A tryptophan on a loop, with a glutamate, an arginine and a lysine nearby, marks the site that this antibody Fv addresses on a DUF551 domain-containing protein from Hymenobacter. All structures and binding effects here are computed estimates, and none has been tested in the laboratory.

Target sequence: MPPVTTPLWIARAQQLPQPNQQVLVYVPTSWLEITVATYKPTNASKSAHMFVTPDPRGVDRYVKGVTHWMPLPAPPELTNPT

Starting binder: VH: EVQLVESGGGLVQPKGSLKLSCAASGFTFSRHGMNWVRQAPGKGLEWVARIFNELLDYVTYYADSVKDRFTISRDDSQSMLYLQMNNLKTEDTAMYYCVRGGMKYWGQGTSVTVSS VL: DIQMTQSPASLSASVGETVTITCRASGNIDYELAWFQQKQGKSPQLLVYNADSLMDGVPSRFSGSGSGTQYSLKINSLQPEDFGSYYCQHVEMSSVTFGGGTKLEIK

A model of the two together, with the target as the first chain:
């Protein structure tokens, strides 16, 4: 098996995701630390761009304290049909 | 299993110094921020200090009550967290807990008593 | 820094009762609140994170709720193992703040 390369985390201060992009986020203060969130920038009155995740009822809840993000990996592919 | 084991507590006189250690195992220590939290006898929980991992440049923060007297540090190669405590006061008497960044994993604590 | 005011400081209740513990933040914390249980002589244990998400293994009789500056922990049908101290917590990058605690005692 070829070695799996380590994904590169992107500092939010250096670059933000595309609007509505679903990404992995790093929240060093959260017990989960790494979770999936969607980048939804707000209108300009807020000082921080927003990462959200839905609660169990599907209502978006802000994920605060994101320091880094990275793109989601592609889903696994079928390697060998036999 | 995640394990955090504190050591180095004891009895010390006011204005003295003491260094606490926390040995971590069961997880990749270098990926996580770490904290010290203390609890005076019969009192509530008080956060003391935190240190983040290399990704956040090992940045540290301190509670005002300990700032300039305490220094948090880590050794990722040994999976060790430290708390250097200088100029100790009687109000520093507490159980000191080593706590992983997200606050789920706590050690059992090491006791520090500052008394003449 | 955000201050956390927890009430009541102590509470006596009987097995089978329902109790509610409250935390008020000095500013909007947007669900960034955790609840801890500490049994006598033990380290604290995380019960609830993000205001209303239960940790695995926490009984469903525990529930967290709230928004903005006011949050609550509710314990339905108290059991003997629920007595102990409870702390709310808010975390930011530069600080961690615990509420003053609530000692829950058997009546």
């Amino acid at each position: 098996m070829p070695p799996v390369t380590t994904p590169l985390w992107i500092a939010r201060a250096q670059q933000l995701p595309q609007p509505n992009q679903q990404v992995l986020v790093y929240v060093p203060t959260s017990w989960l630390e790494i979770t999936v969130a969607t980048y939804k920038p707000t209108n300009a009155s807020k000082s921080a761009h927003m990462f959200v995740t839905p609660d169990p009822r599907g209502v978006d809840r802000y994920v605060k304290g994101v320091t880094h993000w990275m793109p989601l990996p592609a889903p696994p592919e079928l390697t060998n049909p036999t | 299993e995640v394990q955090l084991v504190e050591s180095g507590g004891g009895l010390v006189q006011p204005k003295g110094s003491l260094k606490l250690s926390c040995a971590a195992s069961g997880f990749t220590f270098s990926r996580h921020g770490m904290n010290w939290v203390r609890q005076a006898p019969g009192k509530g929980l008080e956060w003391v200090a935190r240190i983040f991992n290399e990704l956040l440049d090992y940045v540290t923060y301190y509670a005002d009550s300990v700032k300039d007297r305490f220094t948090i540090s880590r050794d990722d190669s040994q999976s060790m967290l430290y708390l250097q405590m200088n100029n100790l006061k009687t109000e520093d008497t507490a159980m000191y807990y080593c706590v992983r960044g997200g606050m789920k994993y706590w050690g059992q604590g090491t006791s520090v008593t500052v008394s003449s | 820094d955000i201050q956390m005011t927890q009430s009541p400081a102590s509470l006596s209740a009987s097995v089978g009762e329902t109790v509610t513990i409250t935390c008020r933040a000095s500013g909007n914390i947007d669900y960034e609140l955790a609840w801890f249980q500490q049994k006598q002589g033990k380290s604290p244990q995380l019960l609830v994170y993000n205001a209303d998400s239960l940790m695995d293994g926490v009984p469903s009789r525990f529930s967290g709720s709230g928004s903005g500056t006011q949050y609550s922990l509710k314990i339905n049908s108290l059991q003997p193992e629920d007595f102990g101290s409870y702390y709310c917590q808010h975390v930011e990058m530069s600080s961690v703040t615990f509420g003053g605690g609530t000692k829950l005692e058997i009546k």

Numbering is sequential along each chain. Binder residues are marked heavy or light, and all others belong to the target. Each mutant is compared with the parent sequence, the best design so far.

Problem: Heavy Phe52 rests on target Pro28 and Thr29, and light Asn50 makes a backbone hydrogen bond with Arg61. What do heavy F52T and light N50R do?

Solution: The pair is predicted to be tolerated, with no clear gain, so the parent sequence stays. Heavy Thr52 makes no lasting contact, while light Arg50 keeps the Arg61 bond and reaches Trp31 and the Tyr62 backbone. Gains and losses may cancel.

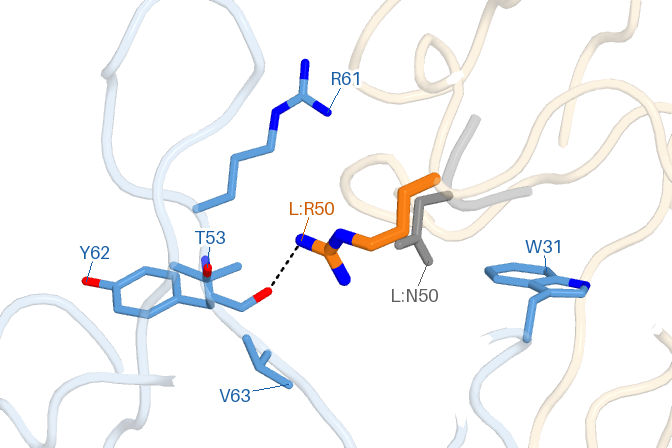
Light N50R, with the old side chain gray, the new one orange, and target residues including Trp31, Arg61 and Tyr62 blue. Each close-up shows one of several predicted models, with close polar atoms joined by dashes; the discussion ignores those that don't recur across predictions.

Problem: Heavy Arg50 grazes Thr29, heavy Leu55 lies against Tyr26 and His68, and light Tyr31 leans on Arg61. How does heavy R50A/L55A with light Y31D fare?

Solution: Predicted affinity decreases sharply, and no reliable bound arrangement emerges. All three side chains shrink, probably sacrificing packing, though their effects cannot be separated.

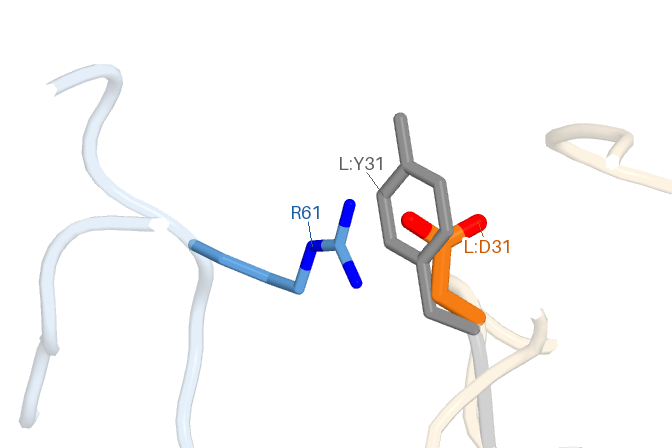
Light Y31D beside target Arg61, laid onto the parent's pose.

Problem: Heavy Leu56 touches Pro28 and Thr67, while light Tyr49, a framework residue, covers Trp31 and Leu32. What follows from heavy L56F and light Y49N?

Solution: This mutant is predicted to bind far worse and cannot be placed with confidence. The phenylalanine may crowd its neighbors, or the small, polar asparagine may cover the tryptophan poorly.

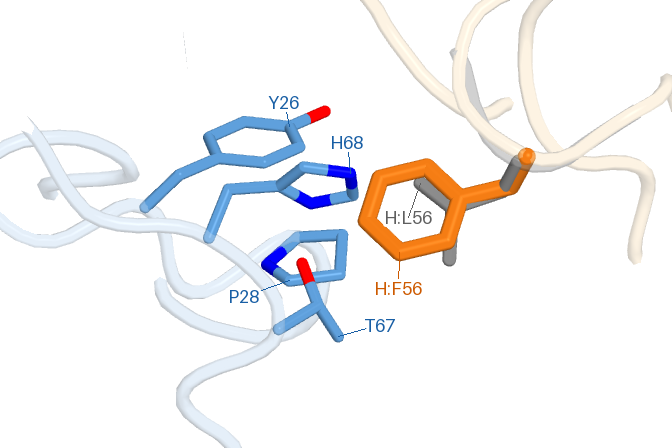
Heavy L56F near target Pro28 and Thr67, laid onto the parent's pose.

Problem: Light Asp30 forms a salt bridge with Lys64, which light Glu32 also touches. What happens with light D30E/E32L/Y49N, which also replaces the tyrosine over Trp31?

Solution: The combination is predicted to be severely damaging, leaving the binding mode uncertain. Losing both an acid beside the lysine and a ring beside the tryptophan is a plausible cause.

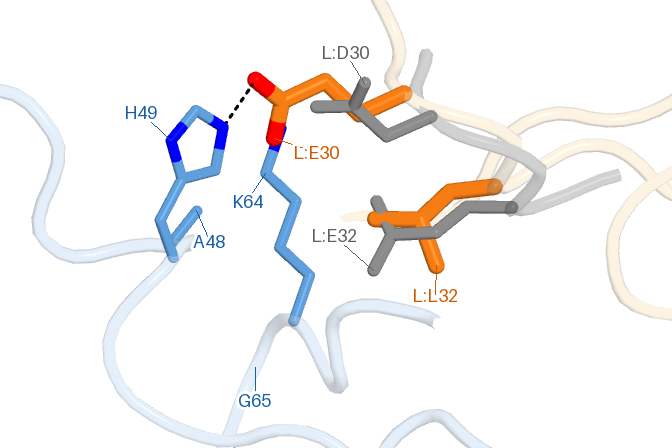
Light D30E/E32L with target His49 and Lys64.

Problem: Heavy Lys104 touches Trp31, while light Asp30 and light Asp52 pair with Lys64 and Arg61, respectively. What is the effect of heavy K104F with light D30Y/D52E?

Solution: Predicted affinity decreases. Heavy Phe104 finds no stable partner, light Tyr30 meets Tyr62 and Lys64 without a salt bridge, and light Glu52 switches to Arg57. Heavy Asn53 also loses its hydrogen bond to Tyr26. The new contacts apparently fail to replace the old polar pairings.

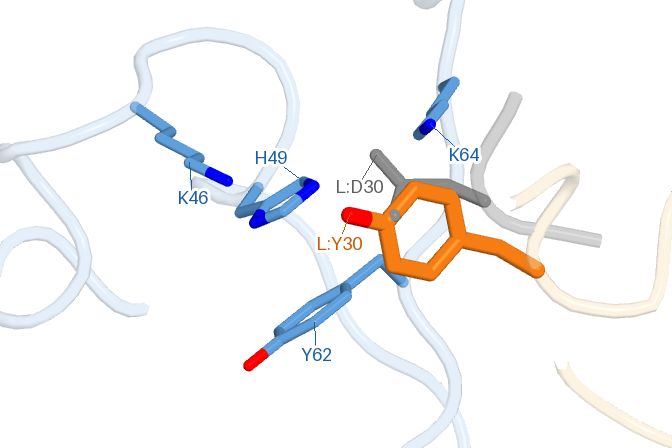
Light D30Y among target His49, Tyr62 and Lys64.

Problem: Light Asp52 offsets the charge of Arg61, and light Val91 sits against Thr29. How does light D52N/V91I compare?

Solution: It is predicted to bind worse. Light Ile91 still meets Thr29, but light Asn52 only brushes Arg61, and light Asn50 loses its bond to that arginine. Neutralizing the acid may be responsible, although the larger isoleucine could contribute.

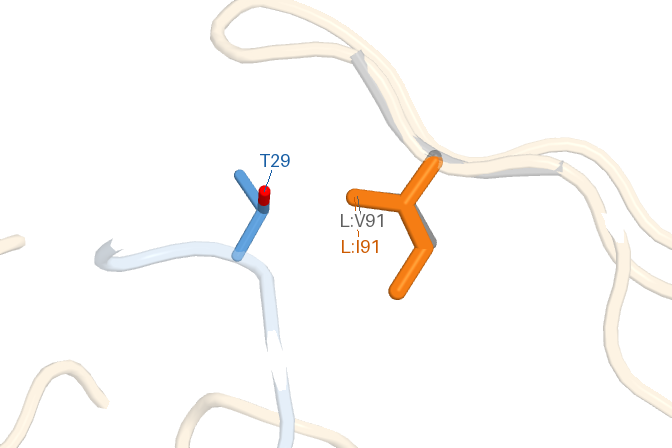
Light V91I next to target Thr29.

Problem: In CDR-H2, heavy Asn53 hydrogen-bonds to Tyr26, and heavy Leu56 contacts Pro28 and Thr67. What does heavy N53D/L56N bring?

Solution: Predicted affinity increases, and this mutant becomes the parent sequence. Heavy Asp53 both bonds to and packs against Tyr26, while heavy Asn56 stays on Thr67. Elsewhere, heavy Leu55 reaches Trp9, heavy Arg100 pairs with Glu33, and Trp31 trades heavy Lys104 and light Met55 for light Ala34. A carboxylate may accept the tyrosine's hydrogen bond better than an amide does, but neither substitution is tested alone.

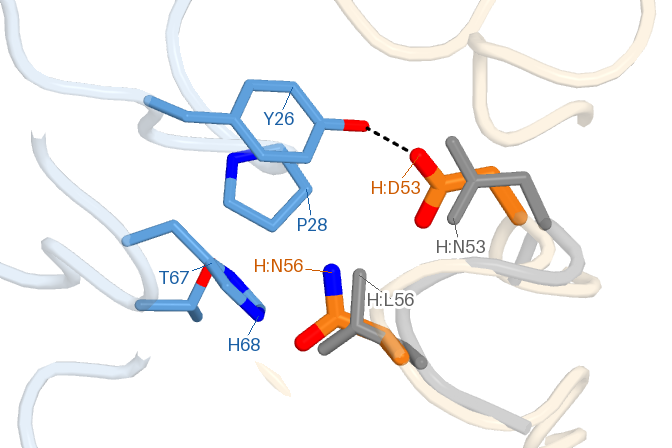
Heavy N53D/L56N with target Tyr26, Pro28 and Thr67.

Problem: In CDR-H3, heavy Gly101 skims Pro28, Thr29 and Glu33, and heavy Gly102 makes a backbone hydrogen bond with Glu33. What comes of adding side chains through heavy G101Y/G102L?

Solution: A large decrease in predicted affinity follows, with no convincing complex. Glycine takes little space and allows unusual backbone angles, and either property may matter so close to the target loop.

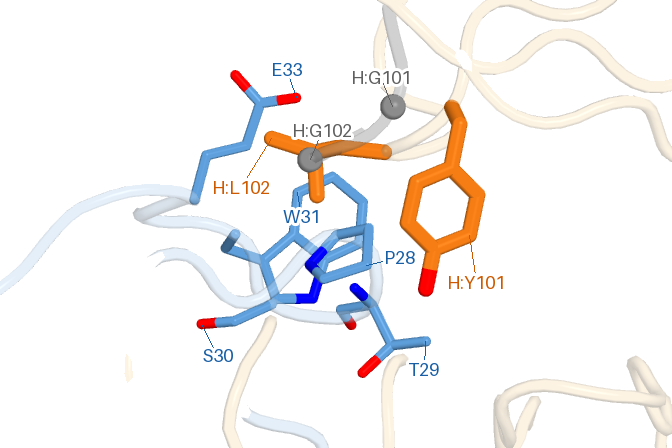
Heavy G101Y/G102L beside target Pro28, Thr29, Trp31 and Glu33.

Problem: Heavy Asn56 touches Thr67, heavy Arg100 pairs with Glu33, and light Asp30 lies against Lys64. How does heavy N56K/R100G with light D30Y perform?

Solution: The mutant is predicted to bind much worse, and its placement is unresolved. Each substitution alters a charge at the interface, so the electrostatic match may suffer.

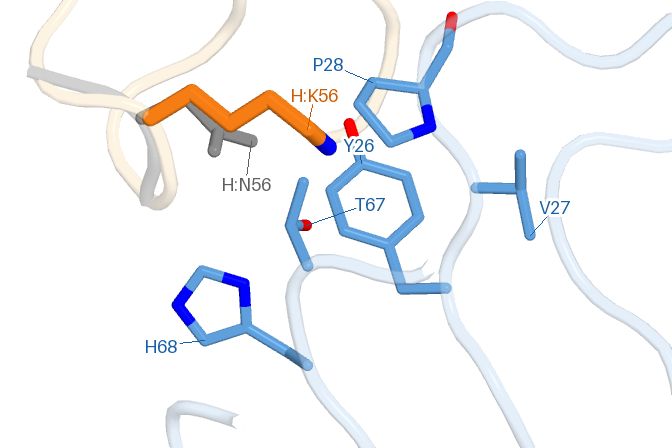
Heavy N56K near target Pro28 and Thr67, laid onto the parent's pose.

Problem: Heavy Asn56 meets Thr67, light Asp30 meets Lys64, and light Tyr49 covers Trp31 and Leu32. What about heavy N56M with light D30Y/Y49R?

Solution: These substitutions are predicted to be very damaging, and no dependable contacts can be read. Removing an acid and adding a base may ill suit a light chain that faces Arg61 and Lys64.

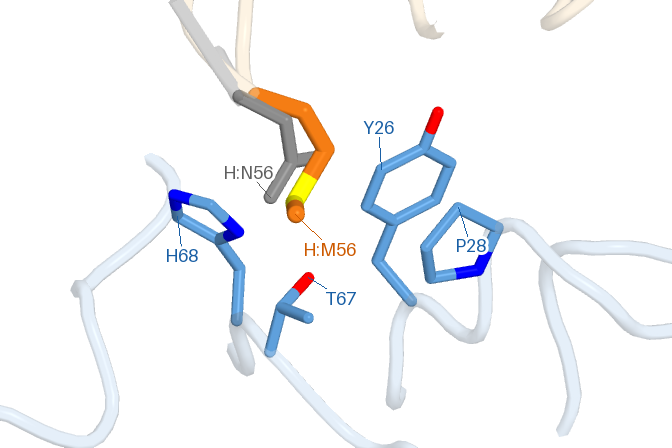
Heavy N56M with target Tyr26, Pro28, Thr67 and His68.

Problem: Heavy Arg31 hardly reaches Thr6 and Tyr26, light Tyr31 rests on Arg61, and light Tyr49 on Trp31 and Leu32. Where does heavy R31Q with light Y31W/Y49V lead?

Solution: Predicted affinity decreases. Heavy Gln31 gains a backbone hydrogen bond with Tyr26 and light Trp31 keeps Arg61, but light Val49 misses Leu32. Target Trp31 also loses light Ala34, light Val91 and its hydrogen bond to light Gln89, suggesting that it sits less snugly.

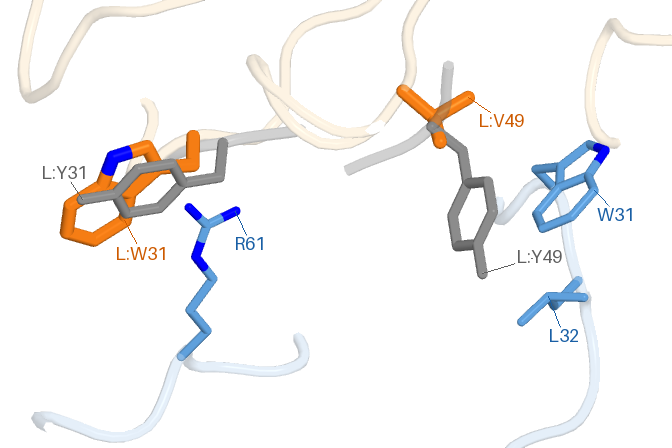
Light Y31W/Y49V with target Trp31, Leu32 and Arg61.

Problem: Heavy Arg100 has a salt bridge to Glu33, and light Tyr31 lies along Arg61. What if both become aliphatic through heavy R100I and light Y31L?

Solution: Binding is predicted to be far worse. Light Leu31 retains Arg61, but heavy Ile100 has no persistent contact, and target Trp31 parts from light Ala34 and light Gln89. The disturbance around the tryptophan may matter as much as the missing salt bridge.

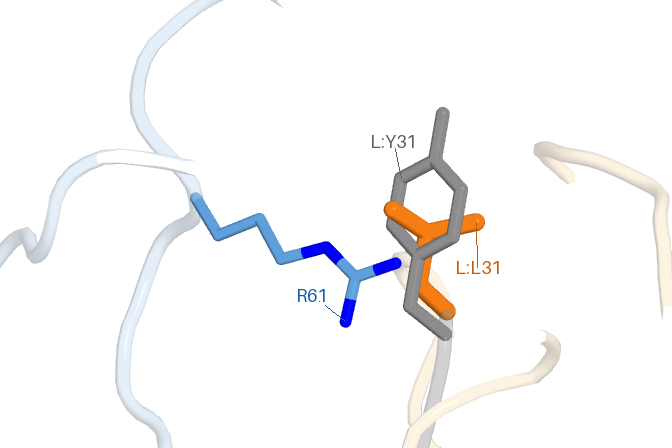
Light Y31L beside target Arg61.

Problem: Light Leu33 has only a glancing contact with target Trp31, whereas light Tyr49 presses against both it and Leu32. How does light L33V/Y49W behave?

Solution: Predicted affinity is essentially unchanged, and the parent sequence is kept. Light Val33 makes no steady contact, while light Trp49 holds both partners. Target Trp31 exchanges light Ala34 and light Gln89 for heavy Lys104 and light Met55. Another large aromatic ring seems able to stand in for the tyrosine.

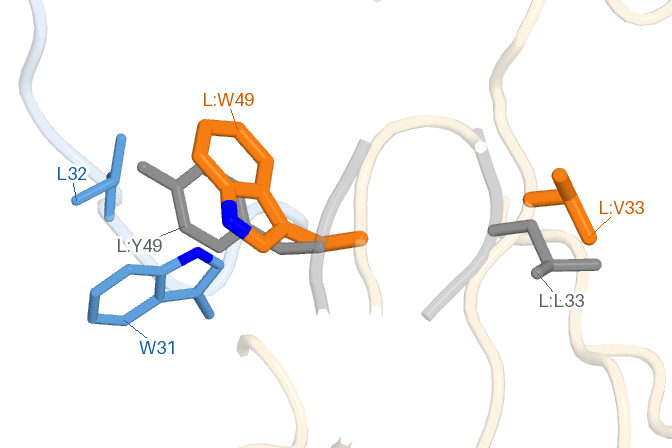
Light L33V/Y49W with target Trp31 and Leu32.

Problem: Heavy Gly102 bonds to Glu33, light Glu32 touches Lys64, and light Tyr49 flanks Trp31 and Leu32. What results from heavy G102R with light E32A/Y49V?

Solution: Predicted affinity decreases steeply, without a trustworthy bound structure. Arginine may not fit where glycine sits, and both light substitutions shorten side chains that touch the target.

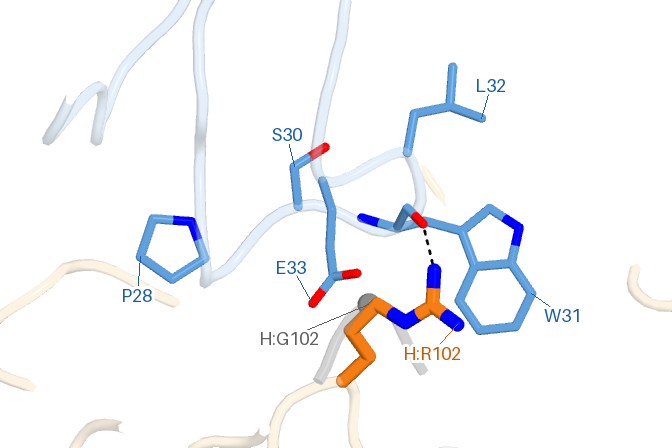
Heavy G102R near target Ser30, Trp31 and Glu33.

Problem: Light Tyr31 contacts Arg61, while target Trp31 brushes light Leu33 and rests on light Ala34. What does light Y31W/L33V/A34M do?

Solution: The set is predicted to be damaging. Light Trp31 stays on Arg61, but neither light Val33 nor light Met34 engages the target, whose Trp31 loses light Gln89 and light Val91. Methionine may fill space that alanine leaves for the ring.

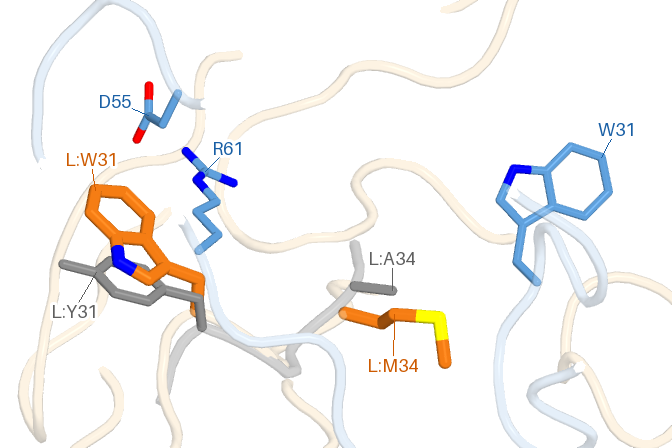
Light Y31W/A34M with target Trp31, Asp55 and Arg61.

Problem: Heavy Leu55 contacts Trp9, Tyr26 and His68, with a backbone hydrogen bond to the last. Heavy Met103 scarcely reaches Trp31, and light Asp30 touches Lys64. How does heavy L55I/M103Y with light D30E fare?

Solution: The combination is predicted to be advantageous and becomes the parent sequence. Heavy Ile55 keeps the packing without the backbone bond, and heavy Tyr103 settles against Trp31. Light Glu30 hydrogen-bonds to His49, touches Tyr62 and joins light Glu32 in salt bridges to Lys64. Heavy Asn56 gains a hydrogen bond to Thr67, while heavy Arg100 loses its bridge to Glu33.

Aromatic packing and a longer acid plausibly help. The credit is shared, however, and light D30E also appears in an earlier damaging set, so any benefit probably depends on its neighbors.

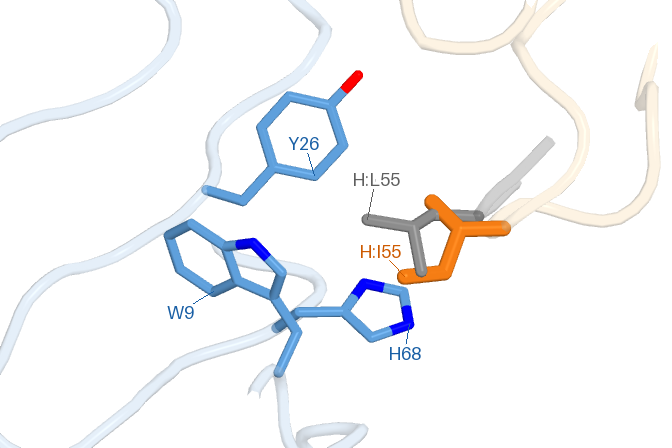
Heavy L55I among target Trp9, Tyr26 and His68.

Problem: Heavy Asp53 bonds to and lies against Tyr26, and light Tyr49 covers Trp31 and Leu32. What happens with heavy D53G and light Y49F?

Solution: This mutant is predicted to bind far worse. Light Phe49 keeps both partners, but heavy Gly53 lets go of Tyr26. Heavy Tyr103 also leaves Trp31, and light Glu30 loses its salt bridge. Removing the aspartate is the likelier cause, though the missing tyrosine hydroxyl may count too.

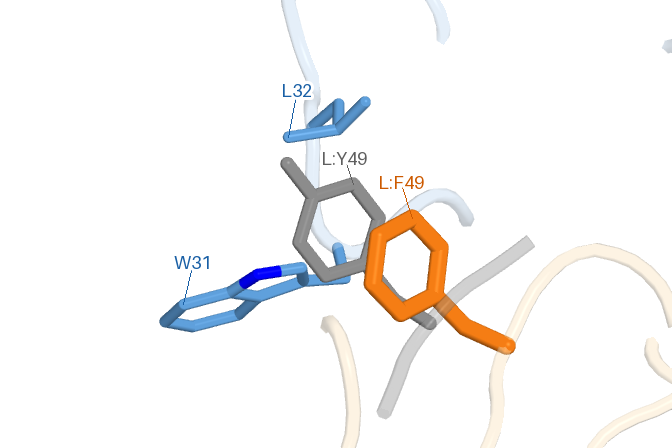
Light Y49F with target Trp31 and Leu32.

Problem: Heavy Arg50 grazes Pro28 and Thr29, heavy Gly102 skims Ser30, Trp31 and Glu33, and light Val91 supports Trp31. What is the effect of heavy R50P/G102D with light V91I?

Solution: Predicted affinity decreases greatly, and the complex is poorly defined. Proline may distort the backbone, and aspartate may crowd the target loop or repel Glu33, but no contacts are available to settle the cause.

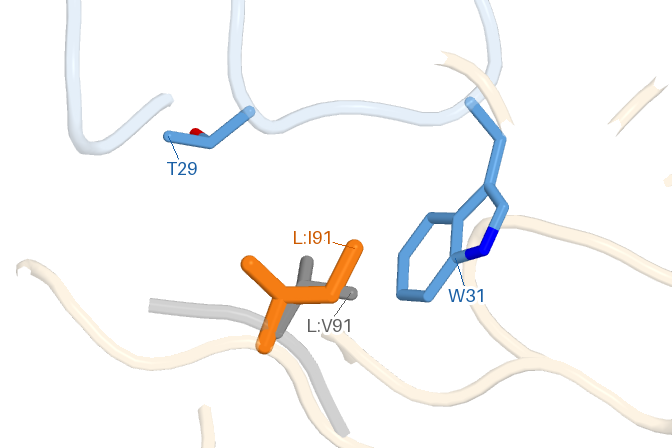
Light V91I near target Thr29 and Trp31, laid onto the parent's pose.

The best design overall carries heavy N53D/L55I/L56N/M103Y and light D30E. It is predicted to bind far better than the start, with moderate confidence in the modeled interface.

Final binder: VH: EVQLVESGGGLVQPKGSLKLSCAASGFTFSRHGMNWVRQAPGKGLEWVARIFDEINDYVTYYADSVKDRFTISRDDSQSMLYLQMNNLKTEDTAMYYCVRGGYKYWGQGTSVTVSS VL: DIQMTQSPASLSASVGETVTITCRASGNIEYELAWFQQKQGKSPQLLVYNADSLMDGVPSRFSGSGSGTQYSLKINSLQPEDFGSYYCQHVEMSSVTFGGGTKLEIK

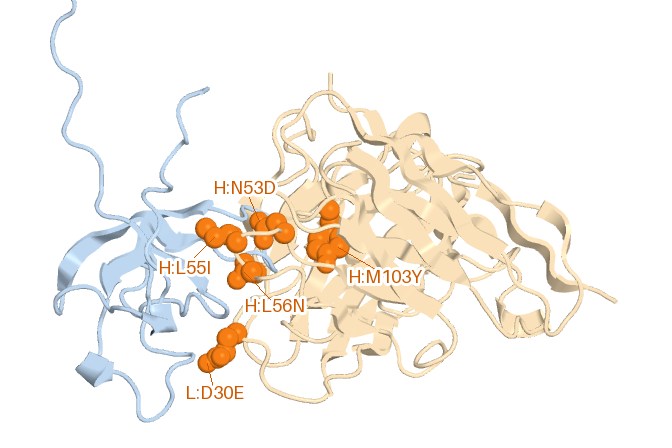
The final complex, with the target pale blue, the binder pale orange, and side chains that differ from the start as orange spheres.

The predictions favor a binder that encloses target Trp31, using tyrosine or tryptophan at light 49, tyrosine at heavy 103, compact residues at light 34 and light 91, and a hydrogen bond from light Gln89. Around target Tyr26 and Thr67, they favor aspartate at heavy 53, a branched hydrophobic residue at heavy 55 and asparagine at heavy 56. Target Lys64 is best matched by glutamates at light 30 and light 32, and Arg61 by light Asp52 and light Tyr31.

The same predictions argue against removing those acids, replacing the glycines at heavy 101 and heavy 102, or putting a nonaromatic residue at light 49. Heavy Arg100 also seems worth keeping, even though its salt bridge is absent from the final model. Because every mutant combines substitutions, each of these preferences is an inference from groups of changes.